# Antibody side chains against an OmpR/PhoB-type domain

The site on this OmpR/PhoB-type domain-containing protein posed a problem of mixed chemistry: arginines lay among acidic residues and small nonpolar side chains, so an antibody Fv had to accommodate both charges while covering hydrophobic surface. All structures and outcomes here were computed by structure prediction, not measured, and real binding may differ.

Target sequence: MAARELCNTSARIQLTAIESLLINTLALSTERICSKQELIAGINKDPVAYSGLEMCLSRLQSKFRAAFDERLFRSVRNRGYCLVQDLKITH

Starting Fv: VH: QVQLVQSGAEVKKPGSSVKVSCKASGYSFRRYLIHWVRQAPGQGLEWMGVIIPFIGDPDYNQRFKGRVTITADESTSTAYMELSSLRSEDTAVYYCARNPLYKDYIDYWGQGTLVTVSS VL: DIVMTQTPLSLSVTPGQPASISCRSSRSPLEPDHKTRLHWYLQKPGQSPQLLIYKVPKRFIGVPDRFSGSGSGTDFTLKISRVEAEDVGVYYCSQGDDDFSTFGQGTKLEIK

Here is the predicted structure of the unmutated complex.
């Protein structure tokens, strides 16, 4: 079951279904790095046809920064995206 | 206490290479990016590149294209910067600096390594 | 490429007087989350740079409150309300993203 919420002692954010799948795909990957294509596949979309990934990641990053004043992930040239938080997934 | 201890000063001939080391201690090495920044005598700071230690795919300043190689070794908590095809203009102090993985700023700098390129 | 332009490049200040250093970026460091990725560093004579202000206007730990950062868009200012002898050195503004960092040319502050 995908997580719908990220929280700590001072803040909470709600996640969409796509956001939860993105975080889960990153969290379960080796070294928490996924290519763009791997992330699109992880949200059950066609890597050839889907074009919304960068916007979704940008919005999720902004939501996380607004709540926690920290990065959730970093882009990594030629590799994709790296999850930089130690997340606790709640269901 | 946080330390970034760099290798000692070097004197090099034009056309050769130099490899500077940066040994980290007092913190979790993989939780921080390592930047390399140089400073020619009497000049300002020039960013050279950055690495996330456990990923190993650095990003470089285009100005140094093909001449700089940045690496990291988690087992020794040491980052390296190698600059090849040295020119007299590469005479500078070379710094390593750390940046928390989840933040957007450098918070600690090494002591610097003077590299002198002369014929 | 992002160009960071500092003015002045040098200033001499009587101890106890204020100082002001400007930094202009060719690209806004403002993020959609209303945080700014513009930073200030001080390099004292013979030393490595040290962090003063991160994500304007936040002061790094141990930095005296006489240092303040401000600005928006592409124009930023570092102010020292009362300059002390220990404040001499070169001040750099800085901006970066996931795959780069850049610095202004530096502003040398001297006591006269």
């Amino acid at each position: 079951m995908a997580a719908r919420e990220l929280c700590n002692t001072s803040a909470r954010i709600q996640l969409t279904a796509i956001e939860s799948l993105l975080i889960n795909t990153l969290a379960l990957s080796t070294e928490r790095i996924c290519s763009k294509q791997e992330l699109i596949a992880g949200i059950n979309k066609d890597p050839v046809a889907y074009s919304g990934l960068e916007m979704c990641l940008s919005r999720l990053q902004s939501k996380f920064r607004a709540a926690f004043d920290e990065r959730l992930f970093r882009s990594v040239r030629n590799r994709g995206y790296c999850l930089v938080q130690d997340l606790k997934i709640t269901h | 206490q946080v330390q970034l201890v760099q290798s000692g000063a070097e004197v090099k001939k034009p056309g050769s290479s130099v490899k500077v080391s940066c040994k980290a201690s007092g913190y979790s090495f993989r939780r921080y990016l390592i930047h390399w920044v140089r400073q020619a005598p009497g000049q300002g700071l020039e960013w050279m590149g950055v690495i996330i230690p456990f990923i190993g795919d650095p990003d470089y300043n285009q100005r140094f294209k093909g001449r700089v190689t940045i690496t990291a070794d988690e087992s020794t908590s040491t980052a390296y910067m190698e600059l090849s095809s040295l020119r007299s203009e590469d005479t500078a102090v070379y710094y390593c600096a750390r940046n928390p993985l989840y933040k957007d700023y450098i918070d600690y700098w090494g002591q610097g390594t003077l590299v002198t390129v002369s014929s | 490429d992002i160009v960071m332009t500092q003015t002045p490049l040098s200033l001499s200040v009587t101890p106890g007087q204020p100082a002001s250093i400007s930094c202009r970026s060719s690209r806004s460091p403002l993020e959609p989350d209303h945080k700014t990725r513009l930073h200030w560093y001080l390099q004292k004579p013979g030393q490595s740079p040290q962090l003063l202000i991160y994500k304007v206007p936040k002061r790094f730990i141990g930095v005296p409150d006489r240092f303040s950062g401000s600005g928006s868009g592409t124009d930023f200012t570092l102010k020292i309300s009362r300059v002390e002898a220990e404040d001499v050195g070169v001040y750099y503004c800085s901006q970066g993203d996931d795959d780069f960092s850049t610095f202004g040319q530096g502003t040398k502050l001297e006591i006269k």

Numbering is sequential along each chain. Antibody residues are marked heavy or light, and all others belong to the target. Each trial was compared with the parent sequence, the best design up to that point.

## 1. Heavy I52->N

Heavy I52, in CDR-H2, grazed target R74 and V76. With asparagine there, predicted engagement was impaired, and the swap was dropped. No reliable pose emerged; a polar amide may have suited this spot beside a valine poorly.

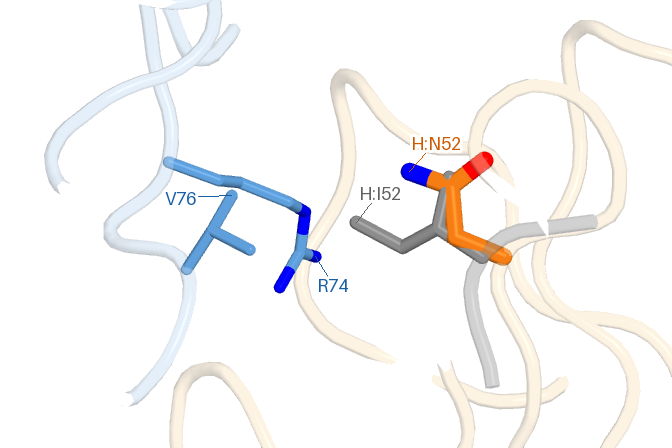
Heavy I52->N near target R74 and V76, with the old side chain gray, the new one orange and target residues blue. Throughout, dashed lines are the polar contacts of just the one model drawn; the text counts only contacts that most of the models share.

## 2. Heavy L101->F, light E31->D, light D98->E

Heavy L101 packed against target V84 and hydrogen-bonded through its backbone to R74. Light E31 brushed R65, while light D98 formed salt bridges with R71 and R74 and hydrogen bonds with S75. Predicted binding deteriorated sharply, and the parent stayed. The complex could not be modelled confidently. Altered side-chain size may have spoiled the fit, but no swap was isolated.

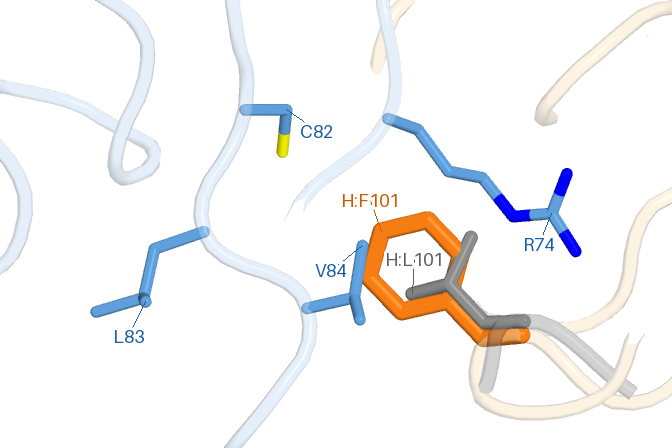
Heavy L101->F beside target R74, C82, L83 and V84.

## 3. Heavy L33->Y, heavy I52->Y, heavy Y102->Q

Heavy L33 rested on target R74, and heavy I52 lay nearby. Heavy Y102 packed against E70 and shared a backbone hydrogen bond with R71. Predicted affinity fell steeply, and the variant was discarded. It had no dependable pose; two new rings near R74 could have crowded the interface.

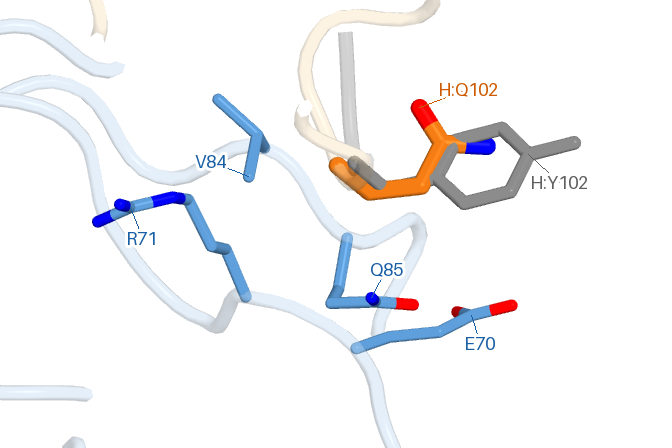
Heavy Y102->Q with target E70, R71, V84 and Q85.

## 4. Heavy D104->K

Heavy D104, in CDR-H3, formed salt bridges with target R65 and R71. Carrying lysine, the Fv was predicted to bind far more weakly than the parent, which was retained. The pose became uncertain, probably because the swap put a positive charge between two arginines.

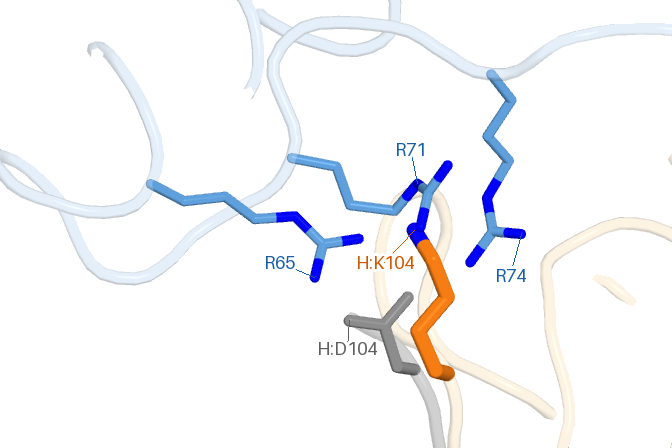
Heavy D104->K laid onto the parent's pose, with target R65, R71 and R74.

## 5. Heavy F54->Y, heavy P100->A

Heavy F54 lay against target E31 and C82, and heavy P100 skimmed R74. Predicted engagement was preserved, and the parent stayed. The tyrosine kept only the E31 contact, and the alanine remained marginal, suggesting some tolerance at both positions.

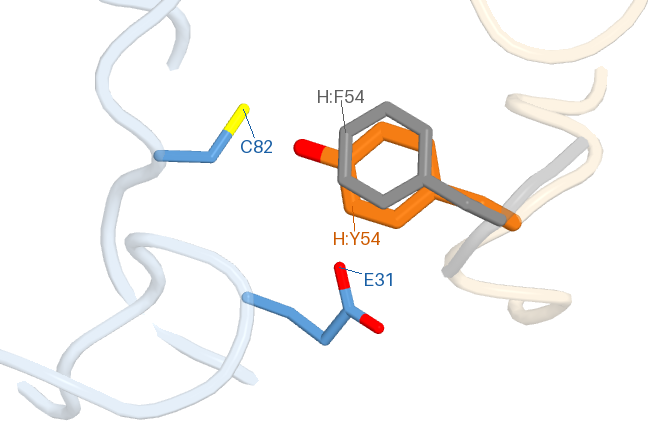
Heavy F54->Y beside target E31 and C82.

## 6. Heavy L33->M, heavy D104->K, light D99->R

Heavy L33 packed against target R74, heavy D104 paired with R65 and R71, and light D99 had no stable contact. Modelled binding deteriorated greatly, and the swaps were rejected. No credible pose was found. The heavy D104 reversal had done as much alone, so little could be learned about its companions.

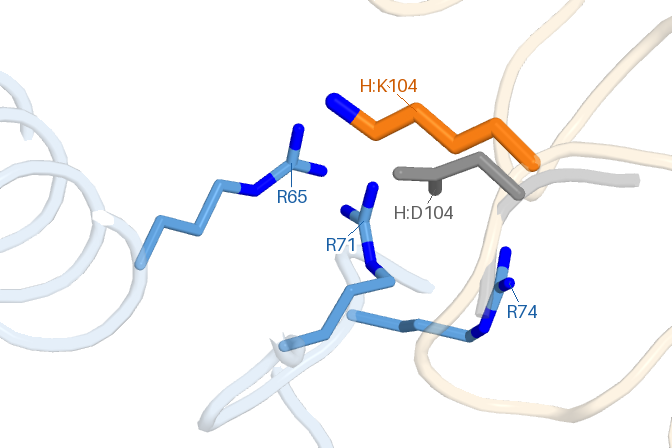
Heavy D104->K superimposed on the parent's pose near target R65, R71 and R74.

## 7. Light P29->L, light R37->Q

In CDR-L1, light P29 made no lasting contact, and light R37 sat near the like charges of target R65 and R71. Predicted affinity stayed about the same, and neither swap was kept. The leucine made no contact, the glutamine brushed R65, and light D99 gained a salt bridge with R74. The apparent repulsion had probably cost little.

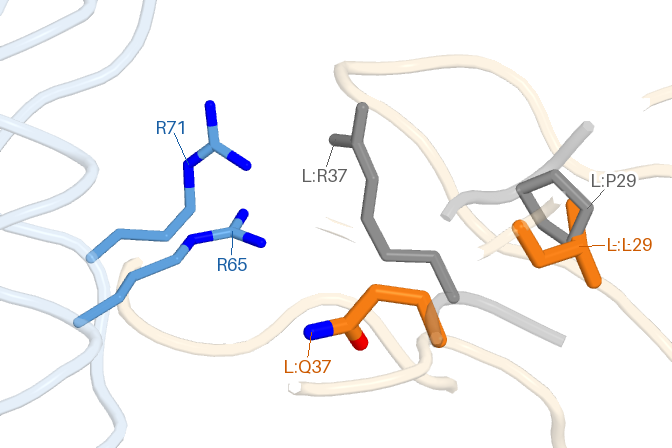
Light R37->Q and light P29->L, with target R65 and R71.

## 8. Heavy Y102->T

Heavy Y102 leaned on target E70 and bonded backbone to backbone with R71. Carrying threonine, the Fv was predicted to be a stronger binder and became the parent sequence. The threonine kept both contacts and added packing against V84, while heavy R31 gained a salt bridge with D86 and heavy D104 lost its packing against R71. The compact, branched side chain probably fitted better than the ring.

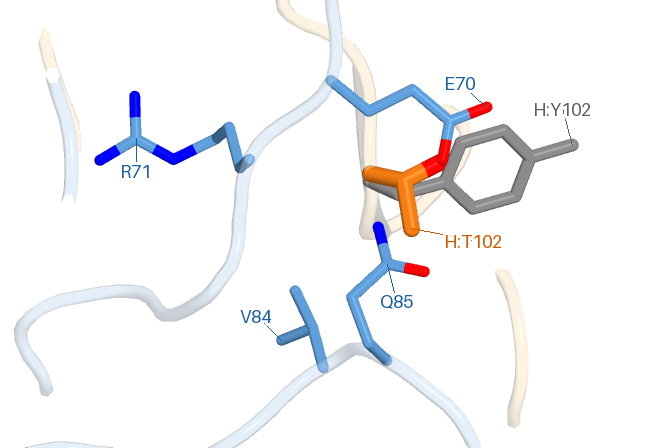
Heavy Y102->T among target E70, R71, V84 and Q85.

## 9. Heavy L33->E, heavy F54->M, light D98->N

Heavy L33 contacted target R74, heavy F54 covered C82, and light D98 paired with R71 and hydrogen-bonded to S75. Predicted engagement was severely impaired, and the parent stayed. The glutamate gained a salt bridge with R74, but the methionine only grazed E31 and C82, and the asparagine held just a hydrogen bond to R71. Heavy R30 also lost its salt bridge with E31. The new ion pair apparently could not offset these losses.

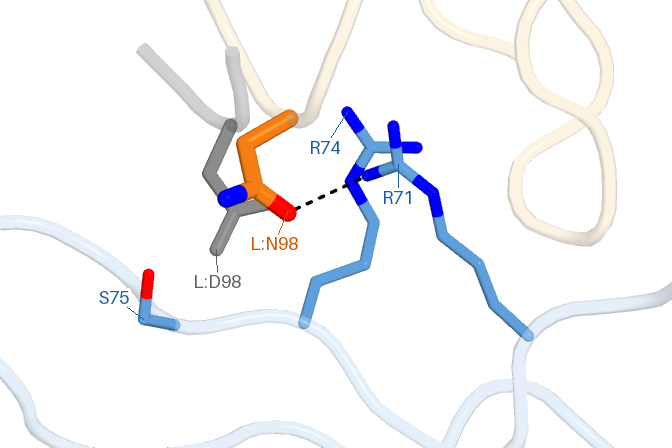
Light D98->N near target R71, R74 and S75.

## 10. Light R37->T, light K58->N, light D99->T

Light R37 lay near target R65, light K58 paired with D69, and light D99 had no steady partner. Predicted binding persisted essentially unchanged, and the swaps were not adopted. Light T37 and light N58 made no stable contacts, and light T99 skimmed S75. The lost salt bridge may have been dispensable or offset by reduced repulsion.

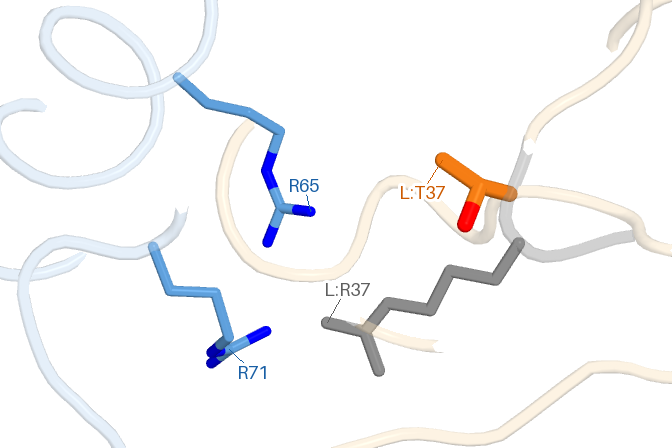
Light R37->T with target R65 and R71.

## 11. Heavy L33->G, heavy L101->F

These leucines packed against target R74 and V84, respectively. Predicted affinity dropped far below that of the parent, which was retained. No trustworthy pose remained. Glycine may have left a gap, or phenylalanine may have been too bulky, and the trial could not distinguish these.

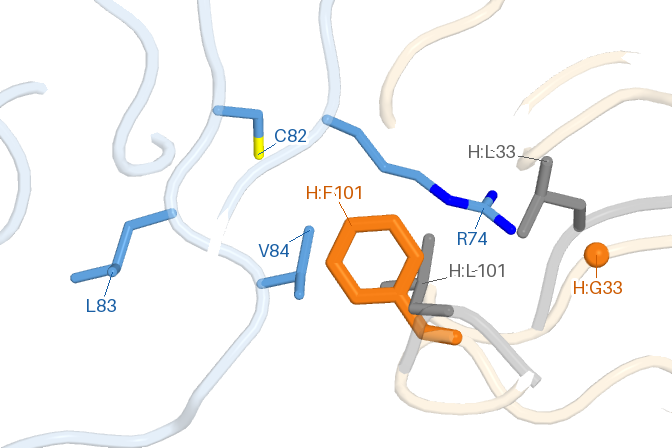
Heavy L101->F and heavy L33->G, with target R74, C82, L83 and V84.

## 12. Heavy D57->N, heavy K103->P

Heavy D57 paired with target R79. Heavy K103 formed a salt bridge with E70 and a backbone hydrogen bond to R74. The variant was predicted to be a much weaker binder and was dropped. Its pose was unresolved. Proline, which restricts the backbone and lacks an amide hydrogen, could have disrupted CDR-H3, although the swaps were not separated.

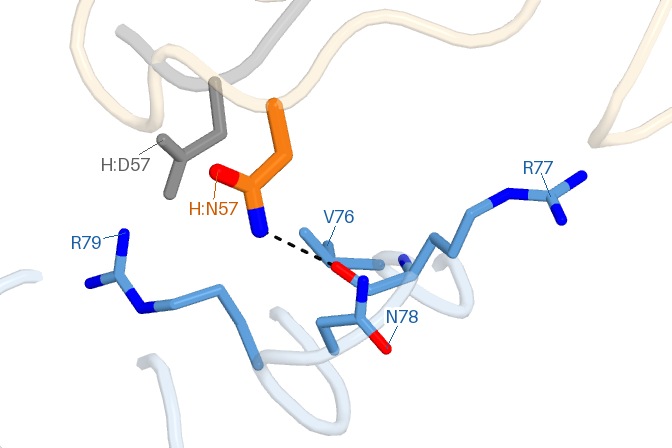
Heavy D57->N beside target V76, R77, N78 and R79.

## 13. Heavy K103->Q, light D33->N, light K58->R

Heavy K103 engaged target E70 and R74, light D33 brushed R65 and A66, and light K58 paired with D69. Predicted engagement was enhanced, and all three swaps were carried forward. The glutamine gave up E70 but kept the backbone bond to R74, the asparagine made no steady contact, and the arginine still paired with D69. Light R37 gained a salt bridge with D69, and light K55 bonded to its backbone, while light D98 lost a hydrogen bond to S75. A firmer hold on D69 may have explained the gain, which no single swap could claim.

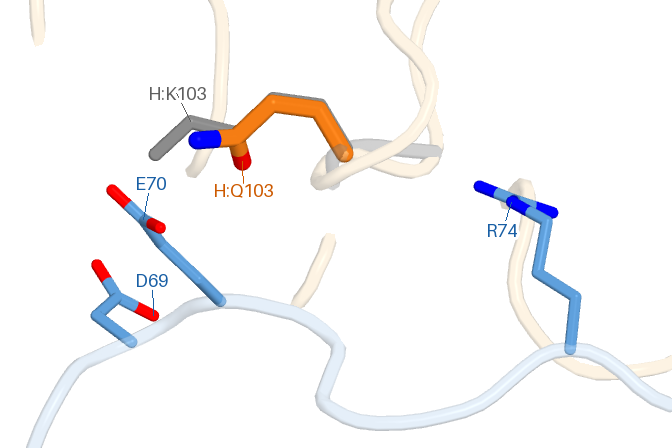
Heavy K103->Q with target D69, E70 and R74.

## 14. Light D98->N

Light D98, in CDR-L3, formed a salt bridge with target R71. Modelled binding remained about level, and the parent stayed. The asparagine scarcely reached R71, while heavy I55 gained a backbone hydrogen bond to R79. The charge seemed dispensable here, hinting that the heavy-chain swaps mattered more in trial 9.

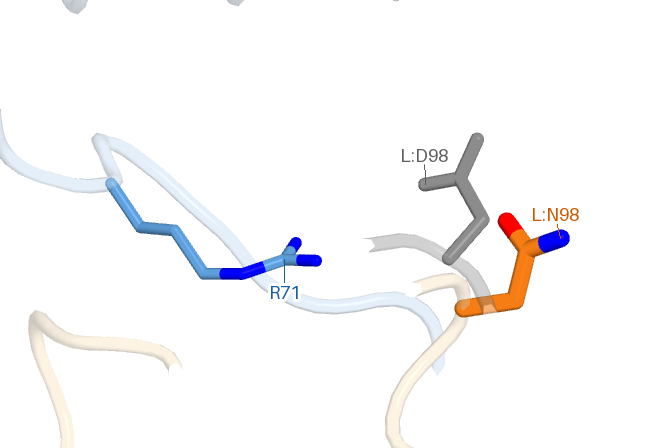
Light D98->N beside target R71.

## 15. Heavy D57->N, light D99->N

Heavy D57 now only packed against target R79, and light D99 had no regular contact. Predicted affinity went up, and this variant became the parent sequence. Heavy N57 kept the packing and bonded to the R77 backbone, while light N99 bonded to R74 and the S75 backbone. Light H34 also gained contacts with S62 and R65, and light K35 with R65. Unlike aspartate, asparagine can donate hydrogen bonds to backbone carbonyls, which may have helped at either position. The result also pointed to proline as the likelier problem in trial 12.

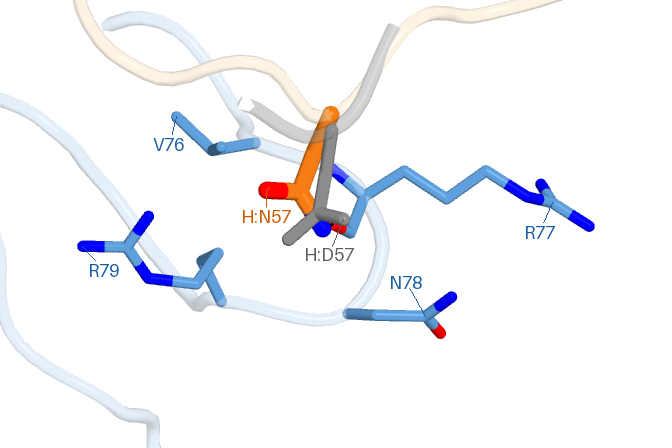
Heavy D57->N alongside target V76, R77, N78 and R79.

## 16. Heavy I55->L, light K35->R, light D98->N

Heavy I55 covered target I33, V76 and C82, light K35 bonded through its backbone to R65, and light D98 paired with R71. Predicted engagement was preserved, and the parent stayed. The leucine covered the same patch, the arginine paired with D69, and the asparagine bonded to R71, R74 and S75. Light H34 lost its hold on S62 and R65, which may have cancelled the gains.

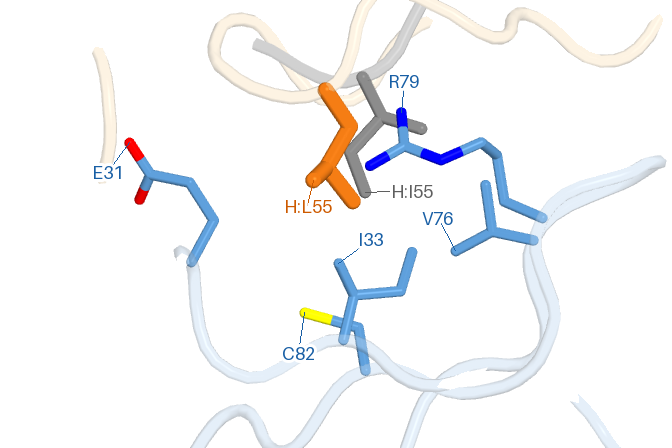
Heavy I55->L with target E31, I33, V76, R79 and C82.

## 17. Light K35->R

Light K35 made a backbone hydrogen bond to target R65. Carrying arginine, the Fv was predicted to bind much like the parent, and the swap was not kept. The arginine only brushed R65, A66 and D69, and light H34 again lost its S62 and R65 contacts. These losses did not explain the level outcome.

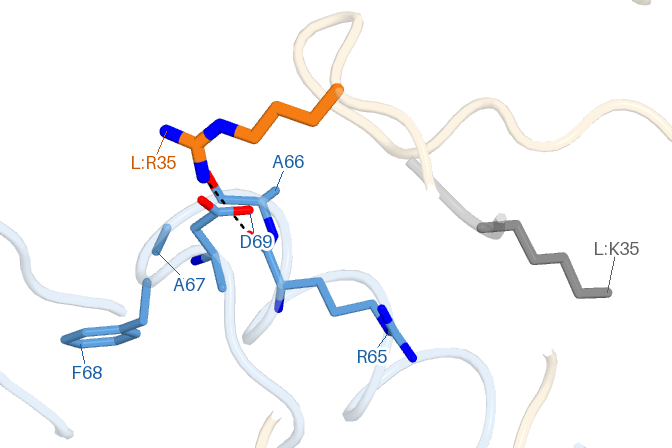
Light K35->R with the parent laid onto the new pose, near target R65, A66 and D69.

## What the predictions favored

The best design came from trial 15 and combined heavy D57->N, Y102->T and K103->Q with light D33->N, K58->R and D99->N. Its interface was modelled confidently, and its predicted binding was far better than the starting design's.

Final Fv: VH: QVQLVQSGAEVKKPGSSVKVSCKASGYSFRRYLIHWVRQAPGQGLEWMGVIIPFIGNPDYNQRFKGRVTITADESTSTAYMELSSLRSEDTAVYYCARNPLTQDYIDYWGQGTLVTVSS VL: DIVMTQTPLSLSVTPGQPASISCRSSRSPLEPNHKTRLHWYLQKPGQSPQLLIYKVPRRFIGVPDRFSGSGSGTDFTLKISRVEAEDVGVYYCSQGDDNFSTFGQGTKLEIK

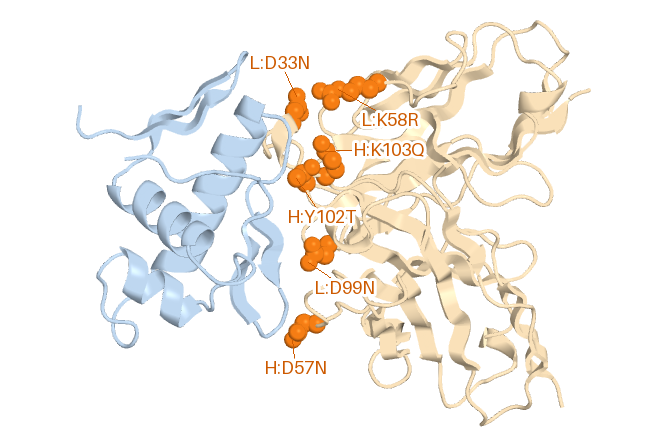
The final complex, with the target pale blue, the Fv pale orange and changed side chains as orange spheres.

The predictions favored a CDR-H3 that bonded through its backbone to target R71 and R74, with leucine at heavy 101, compact threonine at heavy 102 and an acid at heavy 104 facing R65, R71 and R74. Nonpolar heavy L33 and I52 packed against R74, while heavy F54 and I55 covered the patch formed by target I33, V76 and C82.

Around this core, the preferred design placed basic side chains at light 37, 55 and 58 beside target D69, acids at light 97 and 98 near R71, and neutral amides at heavy 57 and light 99 against the target backbone. Extra salt bridges did not reliably improve predicted binding.

The clearest swaps to avoid were lysine at heavy 104 and asparagine at heavy 52. Proline at heavy 103, phenylalanine at heavy 101 and replacements of heavy L33 were also suspect, although they were tested only in combination.